Scientist: The target is a bacterial DUF2190 family protein, with this sequence: MADLVIVDTDVERAGNTGTYRAVQFGEAIAAGQAVYQSSVDQKFYLTDSNDSAKPSNTGQAAIAVSTGGVDQQGVVARGNAVIDLGPSVMTAGEIYVLSSANVGGIAPSGDLGAGAELTIVGYAQSDALLNLTLNATGITKA

The starting minibinder is: SKENVDYLKELYNIVDEKEKEGASKDEAVKAIKKFEYERLKGMGDTELATIQRRLSDAVIKRVRPAKNLENVKKNIRQLIDVVQ

Predicted complex (target, then binder):
């Protein structure tokens, strides 16, 4: 299996749940990518389940819902948001985790590599609608 | 770790039992919280207890929006497969 293929212009808020915040991006970020807030400059960067310098378990991940460049304002989702990632991106009912293959990526749980931290991104309500949970477990996959 | 796999299996069993009883999602959540409290009381902030509280929270967050408890069980199985 491979990381989800997301067309950033398809990504939008679905429903009224969750928390959406205006933030500053510290690098180029596309809607649909997983991000974290840096404790150094308070800007948001792409996260990586394989890289402790891009934390997935201490800085709580968020999902970008807007595309932006370096130092531009963007919007991120947290909480129990529902995000439309576009059609045919996911398989309904499946669990998705932060990718260990690509920075900022989202992957099926079965693709998580040895040594990566297990952070649940959420669950597919449909092939398009992601129910966001963002659960850092603290487990490193063996 | 075996302890975390066993904990997830217990969460699976709770959800399965509540599904068979025809229980509501709120009843399933309460059962998970009761199990967590009884299993983890007195352990404080040990690494194991912290992880297991996070696993309970993850399952609870899945139960609330789920269409049915069968989907929750499937997702717990998937988590077990990752952790094993």
């Amino acid at each position: 299996m491979a990381d989800l293929v997301i067309v950033d212009t398809d990504v939008e808020r679905a429903g009224n749940t969750g928390t959406y915040r205006a933030v500053q991006f510290g690098e180029a970020i596309a809607a649909g990518q997983a991000v974290y807030q840096s404790s150094v400059d308070q800007k948001f960067y792409l996260t990586d389940s394989n890289d402790s310098a891009k934390p997935s378990n201490t800085g709580q991940a968020a999902i970008a819902v807007s595309t932006g460049g370096v130092d531009q304002q963007g919007v991120v989702a947290r909480g129990n948001a529902v995000i439309d990632l576009g059609p045919s991106v996911m398989t309904a009912g499946e669990i998705y985790v932060l990718s260990s293959a690509n920075v900022g990526g989202i992957a099926p749980s079965g693709d998580l590599g040895a040594g990566a931290e297990l952070t649940i991104v959420g669950y597919a309500q449909s092939d398009a609608l992601l129910n966001l949970t963002l659960n850092a477990t603290g487990i490193t996959k063996a | 770790s075996k302890e975390n796999v066993d904990y997830l299996k217990e969460l699976y069993n709770i959800v399965d039992e509540k599904e068979k009883e025809g229980a509501s999602k709120d009843e399933a959540v309460k059962a998970i919280k009761k199990f967590e409290y009884e299993r983890l009381k007195g352990m404080g902030d040990t690494e194991l207890a912290t992880i297991q509280r996070r696993l309970s929270d993850a399952v609870i967050k899945r139960v609330r929006p789920a269409k049915n408890l069968e989907n929750v069980k499937k997702n717990i199985r998937q988590l077990i497969d990752v952790v094993q």

Colleague: All structures here, and all gains, losses and neutral effects, are computed rather than measured.

Scientist: Is a binder with R54Q and R62K expected to keep, gain or lose binding?

Colleague: It is likely to lose a great deal. In the starting design, our reference, R54 rests against target T137 and R62 against target Y123. The mutant cannot be placed reliably, and either shortened side chain could be responsible.

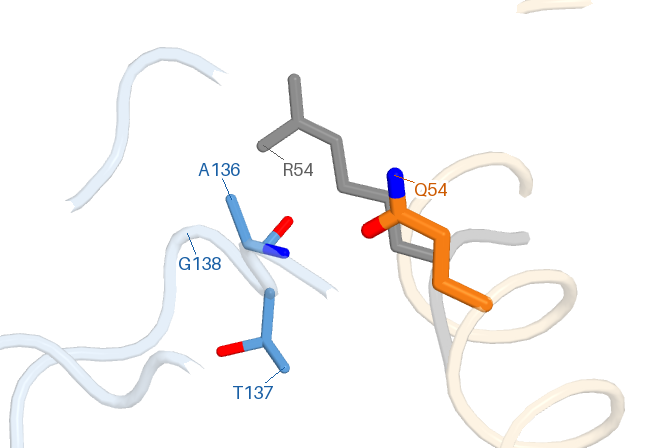
R54Q near target A136, T137 and G138, with the old side chain gray, the new one orange and target residues blue. Only one of the repeated predictions is pictured each time, with dashes for its possible hydrogen bonds; the text goes by what most predictions agree on, which may be fewer bonds.

Scientist: How does binding shift, if at all, with Q78E and V82H?

Colleague: It is predicted to fall sharply. Q78 hydrogen-bonds to target E94 and touches I95, while V82 meets target S109 and L118. The mutant's position is uncertain, but glutamate may repel E94, and histidine may fit poorly in valine's small space.

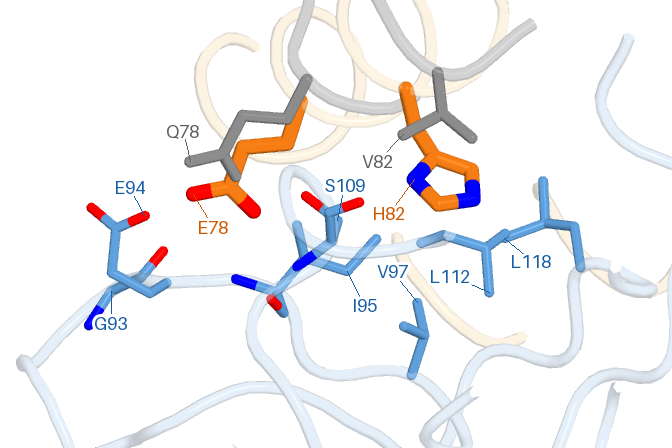
Q78E and V82H, laid onto the reference pose, near target E94, I95, S109 and L118.

Scientist: Are D57P, R62D and N75G favourable together?

Colleague: No, the prediction is strongly unfavourable, with no dependable binding arrangement. D57 only grazes target N135, but R62 and N75 both touch target Y123, and N75 hydrogen-bonds to the target's G93 backbone. Besides disturbing these contacts, proline and glycine could destabilise the binder's helices.

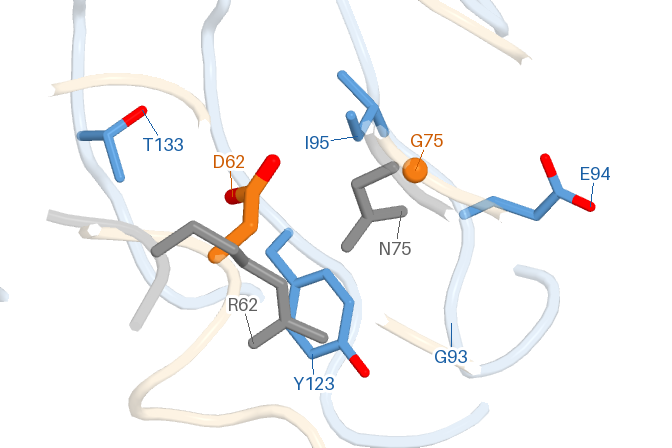
R62D and N75G near target G93, I95 and Y123.

Scientist: Is R62F with P65S neutral for binding?

Colleague: No, it is predicted to be beneficial, and becomes the reference. Where arginine met only target Y123, F62 also reaches I95, I120 and T133. S65 skims target Y123 and N131, having less contact with N131 than proline did. Binder K61 and Q78 gain hydrogen bonds to the target backbone, while the polar links to E94 and N75's bond to G93 disappear. An aromatic ring covering a hydrophobic patch plausibly explains the gain, though neither substitution appears alone.

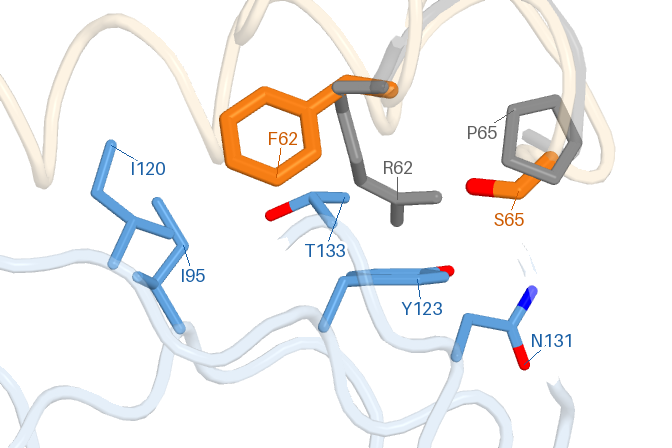
R62F and P65S near target I95, I120, Y123, N131 and T133.

Scientist: Should A66N keep, gain or lose binding?

Colleague: A gain is likely, and this mutant becomes the reference. A66, in a binder loop, has no steady target contact. The longer asparagine reaches target Y123, probably extending the interface around that ring.

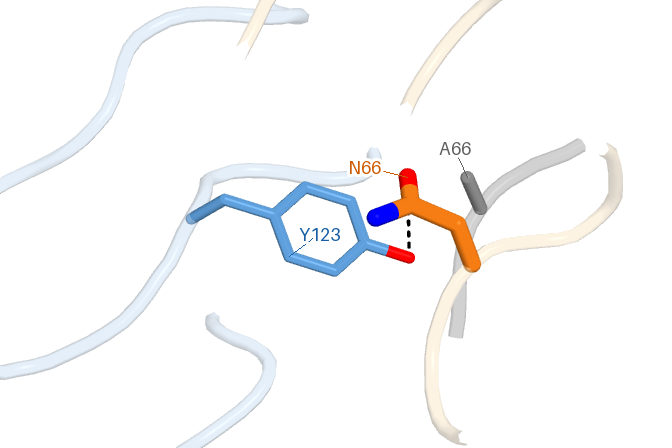
A66N beside target Y123.

Scientist: Which way does binding move with R54Q, D57N and L79Q?

Colleague: Steeply downward in the prediction, with no trustworthy placement. In the reference, R54 touches target T137, D57 hydrogen-bonds to target N135, and L79 lies against target I95 and I120. A polar amide on that hydrophobic pair could be costly, but the substitutions cannot be separated.

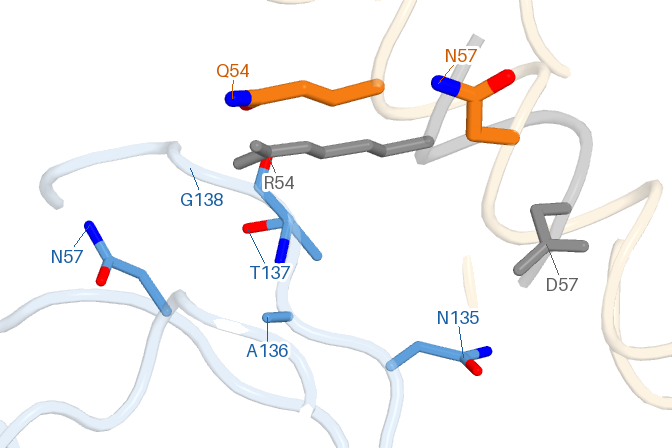
R54Q and D57N near target N57, N135, A136 and T137.

Scientist: Is the combination of I51Q, R54S and K61Y favourable?

Colleague: No, it is computed to be unfavourable. Q51 keeps isoleucine's contacts with target G138 and I139 and adds a hydrogen bond to the G138 backbone, while S54 still touches T137. Y61 reaches target N80 and N131 but gives up lysine's N135 contact and its bond to the T133 backbone. Binder L55 and F62 also lose contacts, so the losses may outweigh the additions.

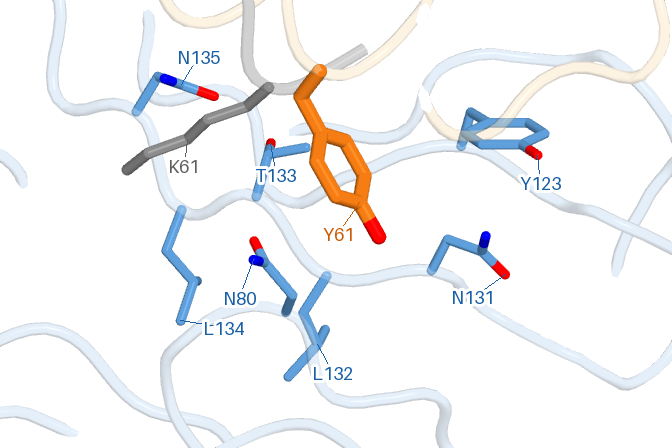
K61Y near target N80, N131, T133 and N135.

Scientist: Is L55I a neutral change?

Colleague: No, it is predicted to be detrimental. Leucine touches target T137 and I139, whereas isoleucine keeps only I139. Both are hydrophobic, so shape seems to matter: isoleucine branches closer to the backbone and may not span the two.

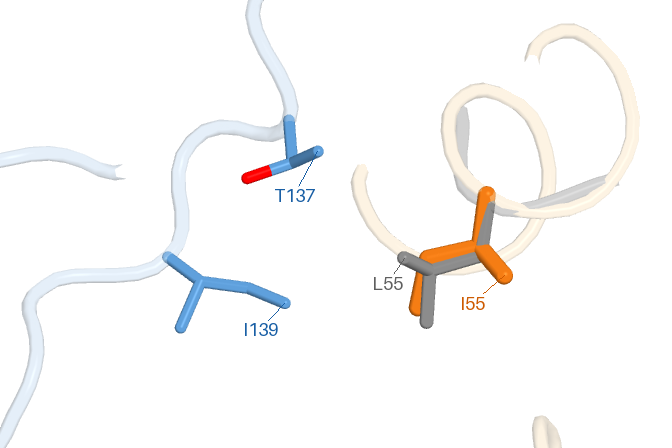
L55I near target T137 and I139.

Scientist: What is expected of R54I with L79I?

Colleague: A likely loss of binding. I54 adds target N135 and A136 to arginine's T137 contact. However, I79 keeps only target I120, giving up I95, and binder I51 loses target G138. Thinner hydrophobic packing may contribute, though either substitution could matter.

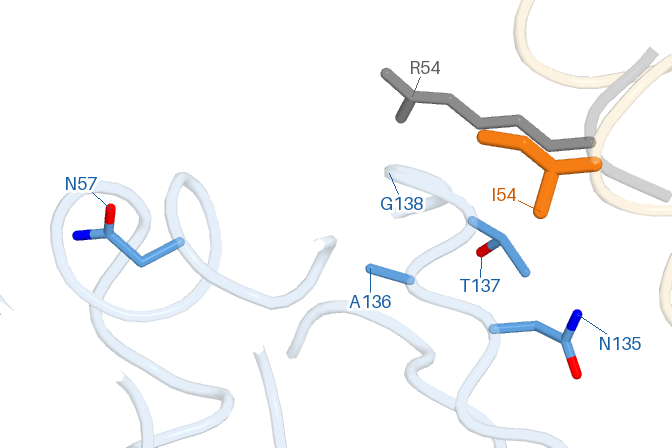
R54I near target N135, A136 and T137.

Scientist: Does binding shift with N4V?

Colleague: It shifts downward in the prediction. Asparagine and valine, in the binder's first helix, both merely brush target I139. Binder V83 loses its contact with I139, suggesting an indirect effect, but the contacts at position 4 don't explain it.

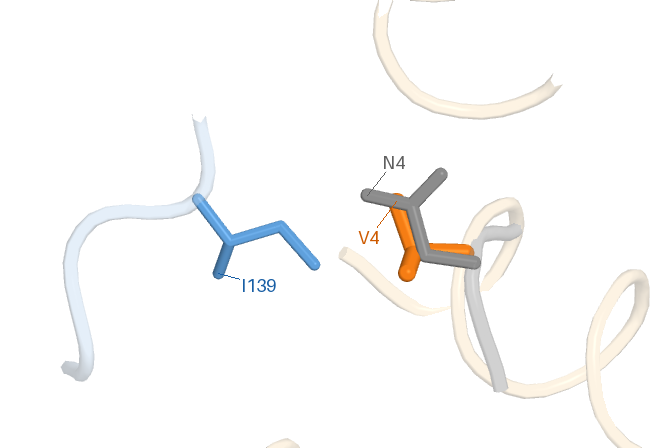
N4V near target I139.

Scientist: Are F62L and V83G favourable?

Colleague: No, they are predicted to be very unfavourable. L62 keeps target I95 and Y123 but loses phenylalanine's reach to I120 and T133. G83 only grazes the area around target I139, where valine sat firmly. The binder shifts, and despite some new contacts, its I51 and L55 leave I139 and its R54 leaves T137. The smaller residues probably loosen both hydrophobic patches.

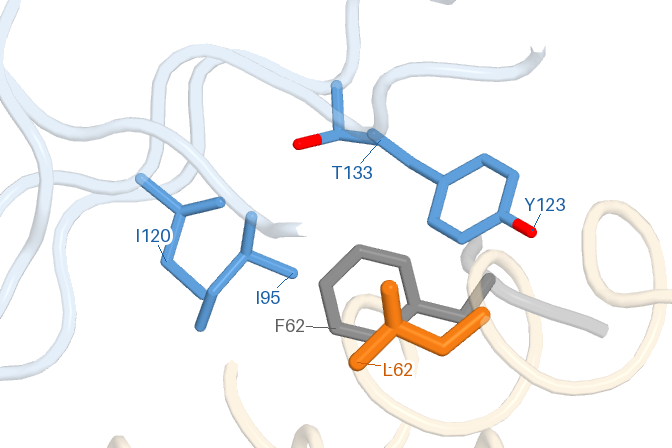
F62L near target I95, I120, Y123 and T133.

Scientist: Is I51Q with L55T and Q78Y neutral?

Colleague: No, the model finds it highly detrimental and cannot settle on a placement. In the reference, I51 and L55 cover target I139, and Q78 hydrogen-bonds to the backbone of target G93 and I95. The substitutions may reduce that hydrophobic cover and disrupt those bonds.

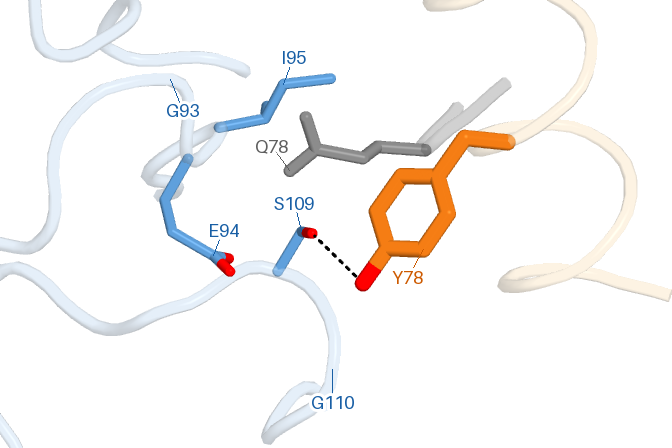
Q78Y near target G93, E94 and I95.

Scientist: Would R54V, A58M and L79F keep, gain or lose binding?

Colleague: A large loss is likely. R54 touches target T137, A58 sits against target N135, and L79 meets target I95 and I120. Methionine and phenylalanine might crowd the interface, but the mutant's position is too uncertain to tell.

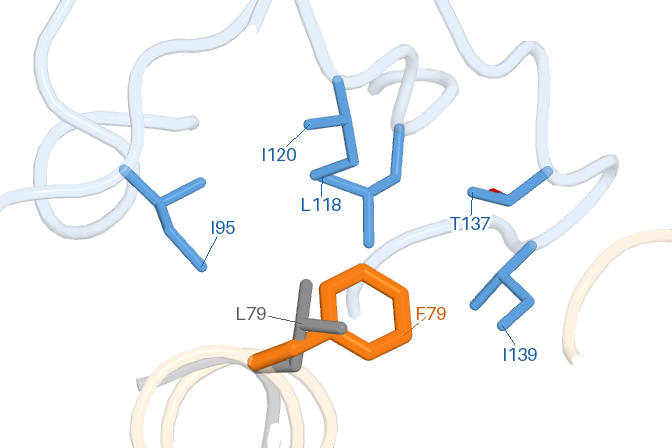
L79F near target I95, L118 and I120.

Scientist: How does binding shift with I51T, N75Q and V83I?

Colleague: It is predicted to rise, making this the reference. T51 trades isoleucine's contact with target G138 for a hydrogen bond to the T137 backbone, still touching I139. Q75 keeps asparagine's contact with target I95, adds Y123 and bonds to the G93 backbone. I83 reaches target L118 as well as I139. Binder S65 gains a bond to Y123, while A58 and Q78 lose some contacts. Each substitution plausibly helps, but none is isolated.

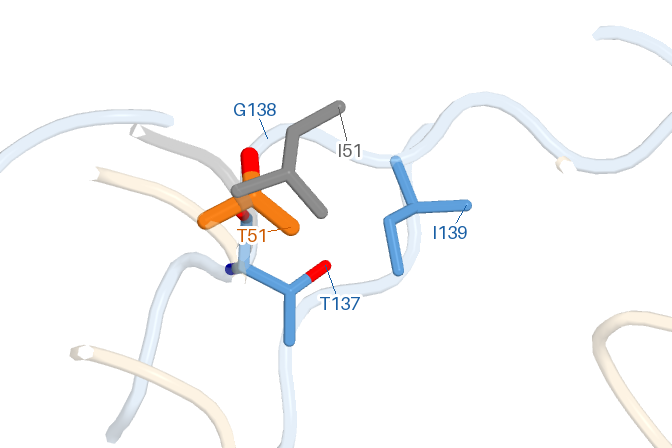
I51T near target T137, G138 and I139.

Scientist: Are R54K, A58L and I83V favourable?

Colleague: They are predicted to be about neutral, so the reference stays. K54 preserves arginine's T137 contact and its hydrogen bonds with target N135 and A136. L58 presses against target I120, T133 and N135, which alanine only skimmed. V83 gives up target L118, and binder K61 loses T133, so gains and losses may cancel.

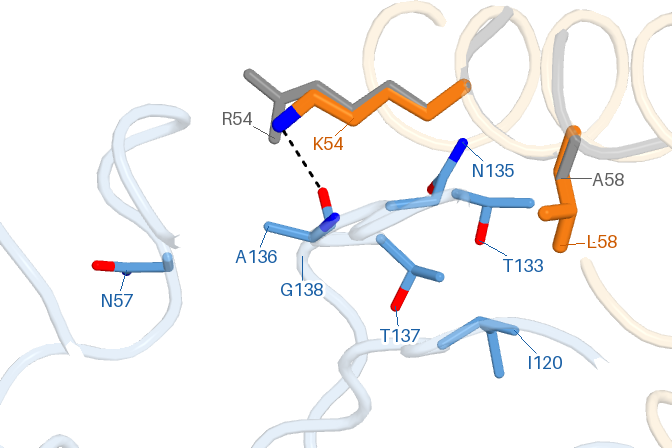
R54K and A58L near target I120, T133, N135, A136 and T137.

Scientist: Is Q78K neutral?

Colleague: No, it is predicted to be severely detrimental. Lysine forms a salt bridge with target E94 and touches I95, but glutamine's hydrogen bond to the I95 backbone goes, as does binder Q75's bond to G93. Bonds to this strand's backbone seem worth more than the charge pair.

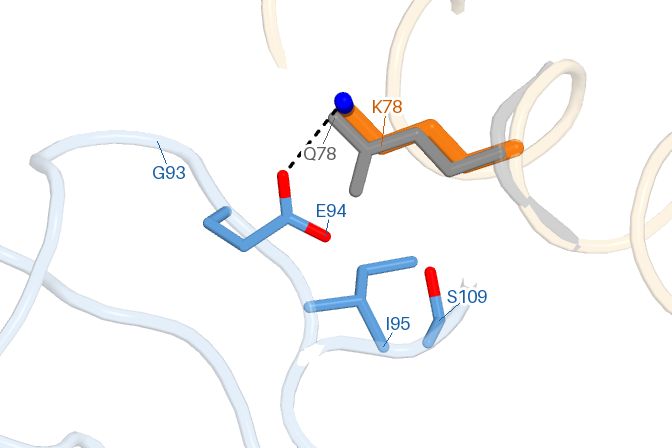
Q78K near target G93, E94 and I95.

Scientist: What is expected with F62Y, Q78A and I83Y?

Colleague: Most likely a large loss, with no reliable placement. F62 lies against target I95, Y123 and T133, Q78 bonds to the I95 backbone, and I83 touches target L118 and I139. Alanine cannot make glutamine's side-chain bond, and the tyrosines may be too bulky or polar.

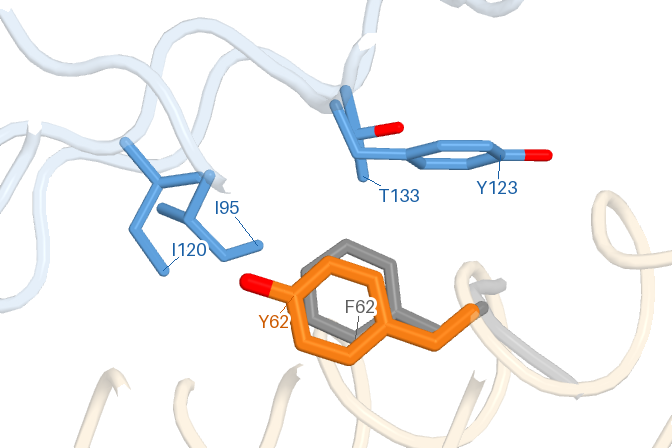
F62Y, laid onto the reference pose, near target I95, I120, Y123 and T133.

Scientist: Which design is best overall?

Colleague: The one carrying I51T, R62F, P65S, A66N, N75Q and V83I. It has a confidently modelled interface and is predicted to bind far better than the start: SKENVDYLKELYNIVDEKEKEGASKDEAVKAIKKFEYERLKGMGDTELATTQRRLSDAVIKFVRSNKNLENVKKQIRQLIDVIQ

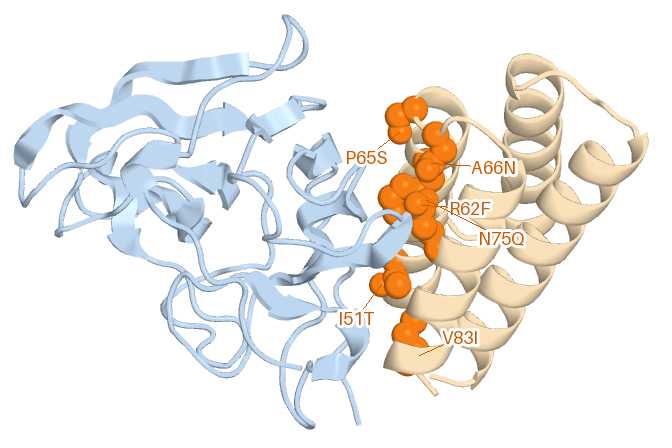
The final complex, with the target pale blue, the binder pale orange and side chains that differ from the start as orange spheres.

Scientist: What does this target want from a binder?

Colleague: The predictions favour well-fitted hydrophobic side chains on the binder's third and fourth helices. F62 and L79 cover the patch around target I95, I120 and Y123, while L55, V82 and I83 cover the one around L118 and I139. Polar residues border them: Q75 and Q78 bond to the target backbone at G93 and I95, T51 and a long basic residue at 54 engage the N135 to T137 loop, and S65 and N66 meet Y123.

The clearest warnings, from single substitutions, are against isoleucine at 55, lysine at 78 and valine at 4. Combined substitutions also suggest avoiding other replacements of Q78 or L79, glycine or proline within the helices, and changing the size of F62.